Supplementary note: sequence changes in a nanobody against a Cupin domain-containing protein from Chloroflexota

The target is a Cupin domain-containing protein from Chloroflexota, and the binder is a nanobody.

Target sequence: MLLRKLRQDMAFGGVAMFICHYTEVPAEKIEGISGVTVRWLIGKKEGAPNFSFRIFEMEPGAVIPLHNHDWEHEVFVLAGQGTVKVADEEALVKEGDFIFIPPGVEHQFINGGDEVFRFICIIPLKGDTRP
Starting nanobody sequence: QVQLVESGGGLVQAGGSLRLSCAASRSDFTILRFGWYRQAPGKQRELVADILISGSTYYADSVKGRFTIARDNAKNTAYLQMNSLKPEDTAVYYCNAIARRGGAEFLWGQGTQVTVSS

Computed backbone of the complex, before any changes:
Amino acid sequence: MLLRKLRQDMAFGGVAMFICHYTEVPAEKIEGISGVTVRWLIGKKEGAPNFSFRIFEMEPGAVIPLHNHDWEHEVFVLAGQGTVKVADEEALVKEGDFIFIPPGVEHQFINGGDEVFRFICIIPLKGDTRP
Amino acid sequence: QVQLVESGGGLVQAGGSLRLSCAASRSDFTILRFGWYRQAPGKQRELVADILISGSTYYADSVKGRFTIARDNAKNTAYLQMNSLKPEDTAVYYCNAIARRGGAEFLWGQGTQVTVSS
């Protein structure tokens, strides 16, 4: 597999391919949450019309607070393990597990493990509220 | 079996200071996170500050610069130093922790009252 630079300003005949290792996209701290970062891999800036594709990393003990919104999450665990709460249900998830969180449902992520909890999180573009 | 014991609350005049403590009752747990929450009458419980085992911290905007969270891992204890207290800091303060021994447990303290008089 060849690692290539992210080419955000290129277009060829209306089709542009991006190939980049996720670690080359800067991890951004999430304001208001200790020990959680997000990498914004593909979304508005890359010209994707439907979804925002992100990777989250949570340190041991990190908590993404309980919240809900009118869009869904599609989640795939890349490394470690964590607890996910969806509505009144709570489950331990680990590498290779996938999770669907429906719109309007309260949810929370917690890293109760001793290693980084890393996961892909896909949302519709309407969930990307960045300026 | 592991419990959180809060102490240090009380009545203080505006501009004063208090130091809250939250101690885990057992030393054989690793505390991954300590959090301090508060709940004023008629309001929802809000996160005031937390500290992860890594030393990473968060402070609510309403307390930045006035409150400091710290932990002593040898004692499995967290401290909340509250300076320049205001009447709007009046609340029941709750300690929360993620405690690990094999598996992880979510723990809440019983709460300690902080009252700041004008």

Every structure and every outcome below comes from computation, not from a laboratory measurement. Residues are numbered sequentially along each chain as shown, not by an antibody scheme.

The first variant carries two CDR2 mutations in the starting design, Leu52 to His and Ser56 to Thr, and is a far poorer predicted binder. In the starting design, Leu52 packs against target Ser34, Gly61 and Ala62, while Ser56 hydrogen-bonds to target Glu59. With both mutations the model no longer settles on a reliable placement, so no new contacts can be read. A plausible reason is that the more polar His suits this largely nonpolar patch less well than Leu, but the pair does not show which mutation matters. The starting design remains the running best.

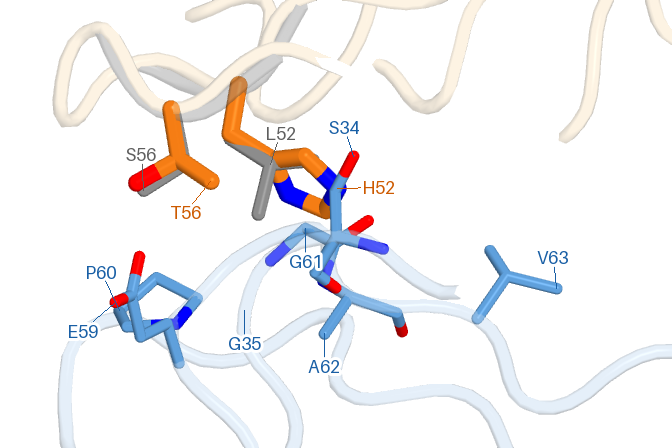
Leu52 to His and Ser56 to Thr (old side chains gray, new ones orange), laid onto the earlier design's pose, with target residues including Ser34, Glu59, Gly61 and Ala62 in blue. Here and below, any dashes link polar atoms that lie close in one sampled model; the text goes by what most predictions agree on, which may be fewer bonds.

In the next variant, Arg100 to Gln in CDR3 is the only mutation, and it leaves predicted binding about the same. Arg100 hydrogen-bonds to the backbone of target Gly112 and packs on Gly113. Gln100 keeps the hydrogen bond but loses the packing. Both side chains are polar, which probably explains why the exchange is tolerated. Without a gain, the mutation is not carried forward.

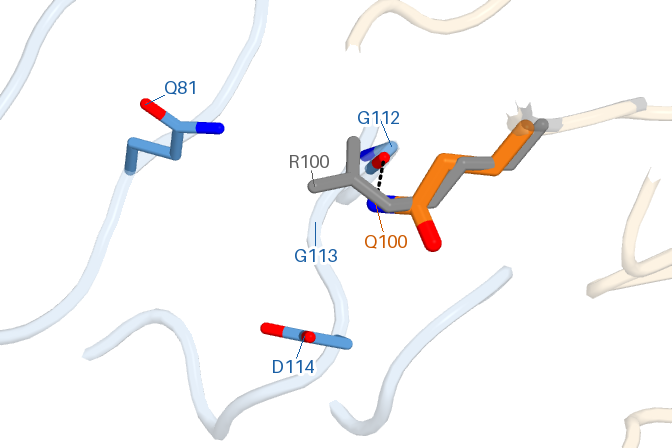
Arg100 to Gln, shown with target residues Gln81, Gly112, Gly113 and Asp114.

Asp50 to Leu in CDR2 and Arg100 to Lys in CDR3 come together in the following variant, which ranks far worse than the running best. Asp50 hydrogen-bonds to target Ser34, and Arg100 makes the Gly112 and Gly113 contacts already described. No dependable pose is predicted for the double mutant. Leu cannot replace the hydrogen bond of Asp50, which may contribute, although the two mutations are not separated here. Neither is kept.

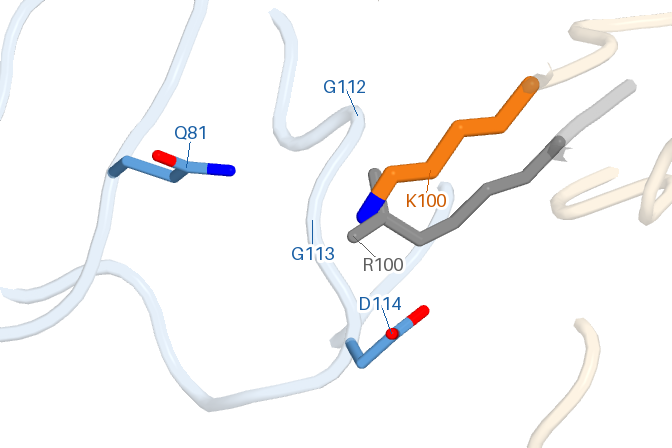
Arg100 to Lys, shown with target residues Gln81, Gly112, Gly113 and Asp114.

Another variant combines Leu52 to Ser in CDR2 with Ile98 to Glu in CDR3, and it is expected to reduce affinity by a large margin. Leu52 lies on target Ser34, Gly61 and Ala62, and Ile98 also packs on Gly61. The mutations replace two greasy side chains with a small polar one and a charged one, and the predicted placement becomes unreliable. Loss of nonpolar surface around Gly61 is a reasonable inference, with the share of each mutation unknown. The running best is unchanged.

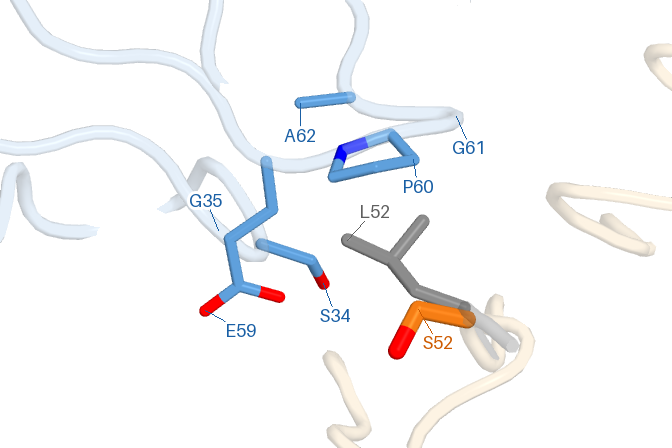
Leu52 to Ser, laid onto the earlier design's pose, with target residues including Ser34, Glu59, Gly61 and Ala62.

Ala104 to Arg, a single CDR3 mutation, comes out behind in the prediction. Ala104 packs on target Gly112. Arg104 retains that contact and adds a hydrogen bond to target Thr83 and a salt bridge with target Glu90. The added contacts therefore do not explain the poorer result; the cost of fitting a long, charged side chain where a small one sat may outweigh them. Ala104 stays.

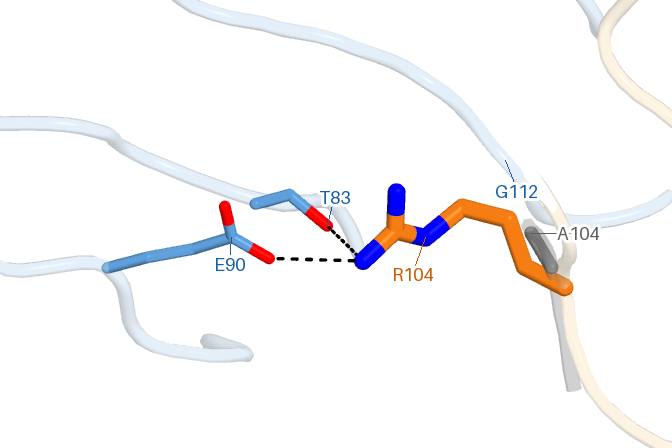
Ala104 to Arg, shown with target residues Thr83, Glu90 and Gly112.

Leu52 to Phe and Ser56 to Thr, both in CDR2, make up the next variant, which is predicted to bind far worse. The contacts at stake are again the packing of Leu52 on Ser34, Gly61 and Ala62 and the hydrogen bond from Ser56 to Glu59. The model gives no trustworthy pose for the mutant. Phe is nonpolar like Leu, so polarity alone cannot account for this outcome; its larger size may be a problem, but Thr56 is present too. Both mutations are dropped.

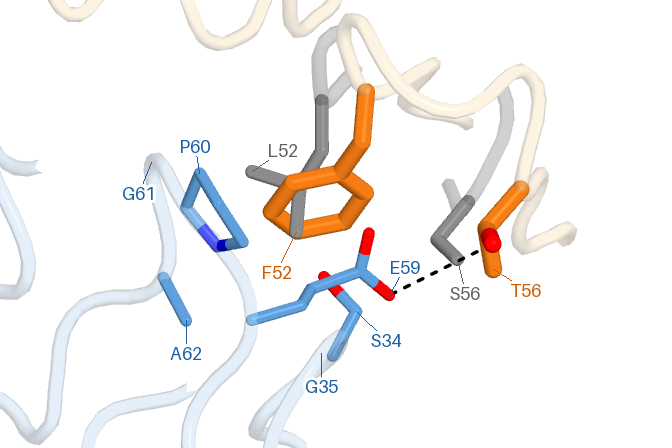
Leu52 to Phe and Ser56 to Thr, shown with target residues including Ser34, Glu59, Gly61 and Ala62.

With Thr30 to Arg in CDR1 as its only mutation, the next variant is a better predicted binder. Thr30 has no steady contact with the target, whereas Arg30 forms a salt bridge with target Asp114. The attraction between opposite charges is the likely source of the gain. Arg30 is carried forward, and this variant becomes the running best.

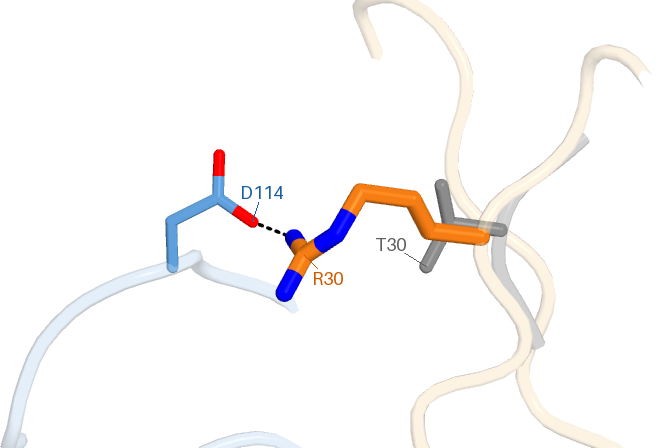
Thr30 to Arg, shown with target residue Asp114.

Two CDR3 mutations, Arg100 to Lys and Phe106 to Tyr, are then added to the running best, and the resulting variant comes out ahead in the prediction. In the running best, Arg100 hydrogen-bonds to the backbone of Gly112, packs on Gly113 and Asp114, and forms a salt bridge with Asp114. Lys100 keeps only the packing. Tyr106 retains the packing of Phe106 on target Ile110 and gains a hydrogen bond to target Thr83. That added polar contact on an aromatic ring may offset what position 100 loses, though the mutations are not tested apart. Both are carried forward.

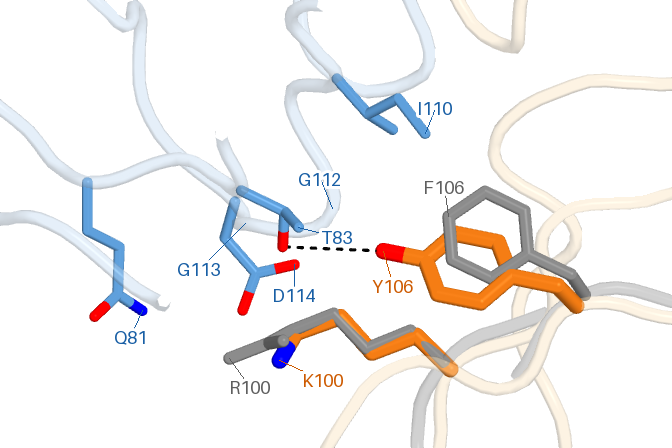
Arg100 to Lys and Phe106 to Tyr, shown with target residues including Thr83, Ile110, Gly112 and Asp114.

Thr57 to Leu and Tyr58 to Asn, neighbors in CDR2, form the next variant, which is expected to enhance affinity. Position 57 only grazes target Ser34 before and after. Tyr58 packs on target Gly32; Asn58 keeps that contact, its side chain hydrogen-bonds to the backbone of Gly32, and its own backbone hydrogen-bonds to Ser34. The contacts suggest that a compact polar side chain at position 58 helps, but a contribution from Leu57 cannot be excluded. Both mutations join the running best.

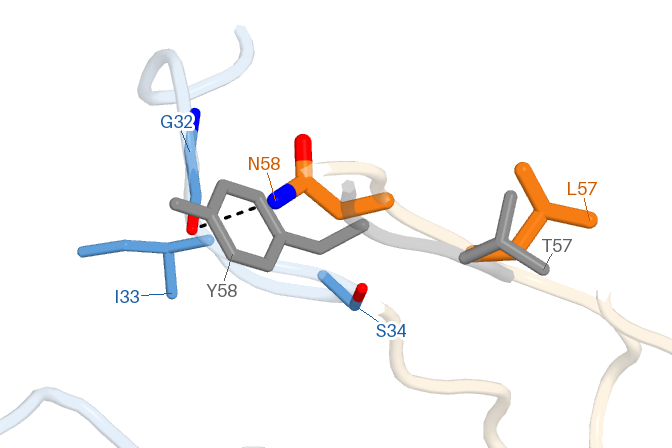
Thr57 to Leu and Tyr58 to Asn, shown with target residues Gly32, Ile33 and Ser34.

The following variant replaces Arg30 with Ile in CDR1 and Ala104 with Phe in CDR3, and it ranks far worse. Ile30 loses the salt bridge with Asp114 and finds no steady contact. Phe104 packs on Thr83, Ile110 and Gly112, while neighboring Tyr106 loses its packing on Ile110. The bulky ring may be displacing Tyr106, but the lost charge at position 30 changes at the same time. Arg30 and Ala104 remain.

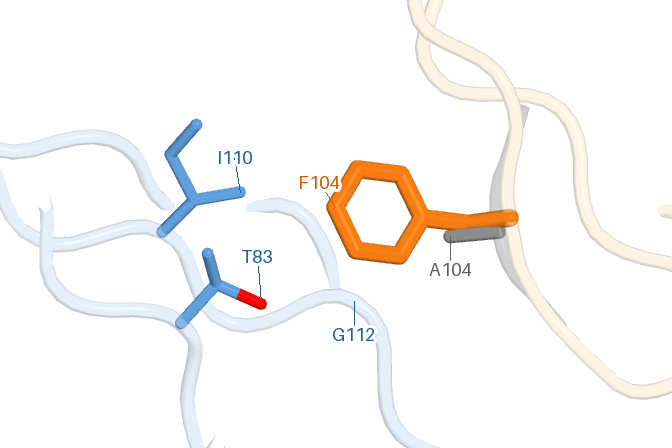
Ala104 to Phe, shown with target residues Thr83, Ile110 and Gly112.

Arg30 to Asn, tested alone in CDR1, has a predicted effect close to none. Asn30 gives up the salt bridge and makes only slight contact with Asp114. A polar side chain may be adequate here, yet the contacts do not fully explain why losing the salt bridge costs so little. Arg30 is retained in the running best.

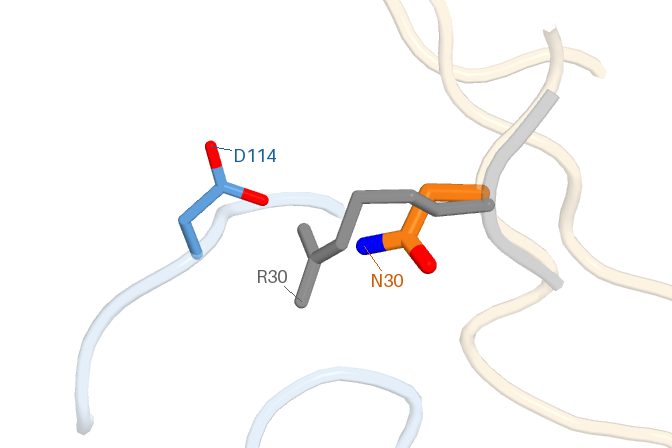
Arg30 to Asn, shown with target residue Asp114.

Ser54 to His in CDR2 and Ile98 to Trp in CDR3 together give a much poorer predicted binder. Ser54 loses its hydrogen bond to Glu59, and His54 packs on Pro60 instead. Trp98 moves from the Gly61 contact of Ile98 to Ile110. Elsewhere, Leu32 loses Pro60, and Lys100 exchanges its packing on Gly113 and Asp114 for a hydrogen bond to the backbone of Gly112. Two larger side chains probably disturb the fit, with their individual effects unresolved. Neither mutation is adopted.

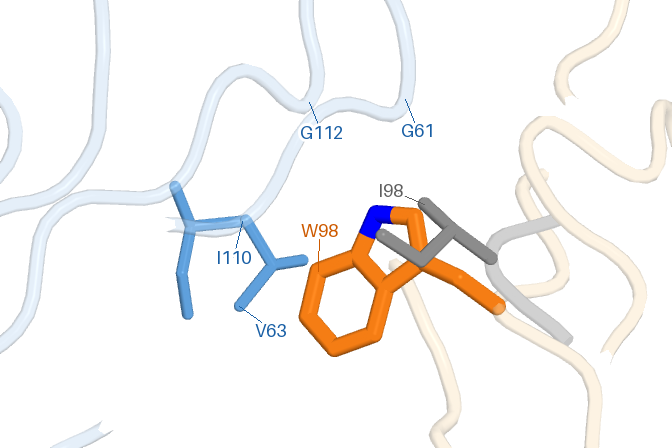
Ile98 to Trp, shown with target residues Gly61, Val63, Ile110 and Gly112.

A variant with Ser54 to Gly and Ser56 to Gly, both in CDR2, is predicted to bind worse. Each Ser hydrogen-bonds to Glu59. Gly54 makes no steady contact, and Gly56 just brushes Ser34. Glycine has no side chain to offer the acidic Glu59 a hydrogen bond, which fits the result for the pair. Both serines stay.

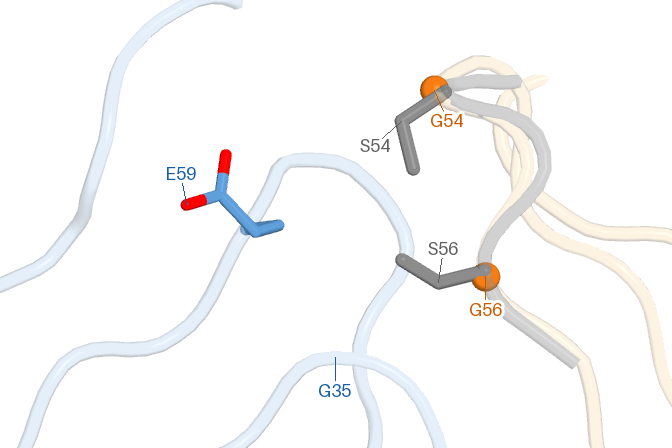
Ser54 to Gly and Ser56 to Gly, shown with target residues Gly35 and Glu59.

Leu52 to Tyr and Asn58 to Ser, again in CDR2, yield a variant that ranks far behind the running best. There, Leu52 packs on Ser34, Glu59, Gly61 and Ala62, and Asn58 makes its contacts with Gly32 and Ser34. No reliable pose survives the double mutation. The larger Tyr may not fit the space Leu fills, but the shorter Ser58 could also contribute. The running best keeps Leu52 and Asn58.

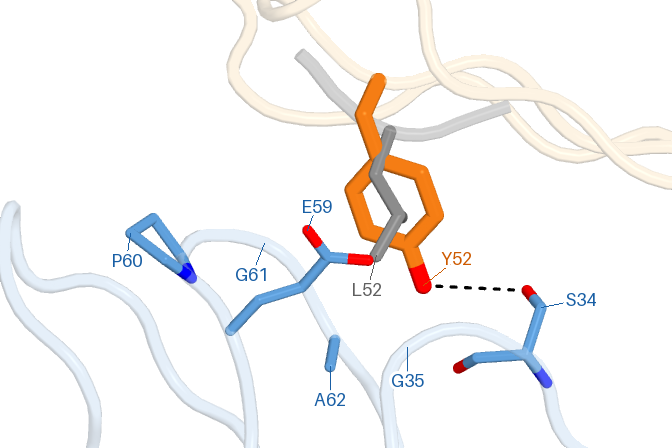
Leu52 to Tyr, shown with target residues including Ser34, Glu59, Gly61 and Ala62.

Leu32 to Tyr and Arg33 to His, adjacent in CDR1, are expected to reduce affinity strongly. Leu32 packs on Pro60, Gly61 and Gly112; Tyr32 keeps only Pro60 and gains a hydrogen bond to Asp114. His33 preserves the packing of Arg33 on Gly61 and Val63 and adds a hydrogen bond to the backbone of Gly61. Meanwhile, Lys100 loses Gly113 and Asp114, and Ala104 loses Gly112. The new polar contacts apparently do not repay the lost packing, though the pair cannot be divided. Neither mutation is kept.

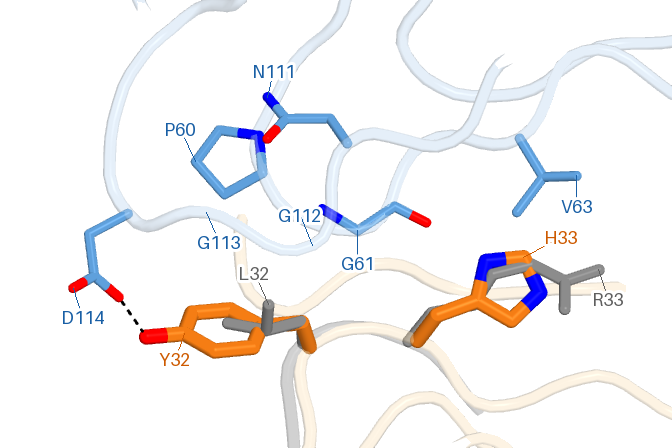
Leu32 to Tyr and Arg33 to His, shown with target residues including Pro60, Gly61, Gly112 and Asp114.

The overall best is therefore the variant that added Thr57 to Leu and Tyr58 to Asn. It also carries Thr30 to Arg, Arg100 to Lys and Phe106 to Tyr, and it is a far better predicted binder than the starting design.

Final nanobody sequence: QVQLVESGGGLVQAGGSLRLSCAASRSDFRILRFGWYRQAPGKQRELVADILISGSLNYADSVKGRFTIARDNAKNTAYLQMNSLKPEDTAVYYCNAIAKRGGAEYLWGQGTQVTVSS

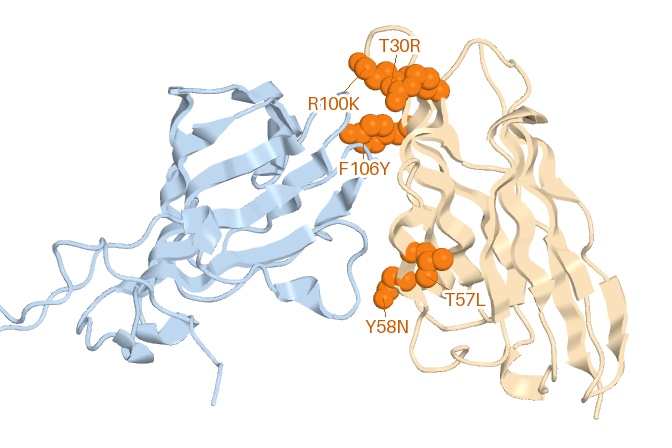
The whole final complex, with the target pale blue, the binder pale orange and the side chains that differ from the start as orange spheres.

Taken together, the predictions favor a nonpolar core ringed by polar contacts. Leu52, Leu32 and Ile98 cover the target's Pro60 to Ala62 stretch. Leu52 is the most consistent: His, Ser, Phe and Tyr all accompany large losses, though always beside another mutation. Leu32 and Ile98 are best left as medium-sized nonpolar residues, with similar doubt.

Around this core, Ser54 and Ser56 should keep small hydroxyl side chains facing Glu59, and Asp50 its hydrogen bond to Ser34. Asn58 suits Gly32 and Ser34. Near Asp114, Arg30 improves on Thr, but Asn does about as well, so the salt bridge seems helpful rather than essential. Position 100 tolerates Gln or Lys in some settings. Position 106 favors an aromatic side chain on Ile110; the hydrogen bond from Tyr106 to Thr83 is not among the final model's contacts, so its value is uncertain.

The main things to avoid are bulk at Ala104, where Arg alone is predicted to be worse, and polar, charged or oversized replacements in the nonpolar core. Framework Asp61 sits near target Glu31, a like-charge pairing that no variant tests. New contacts alone are a poor guide: several variants gain them and still rank worse.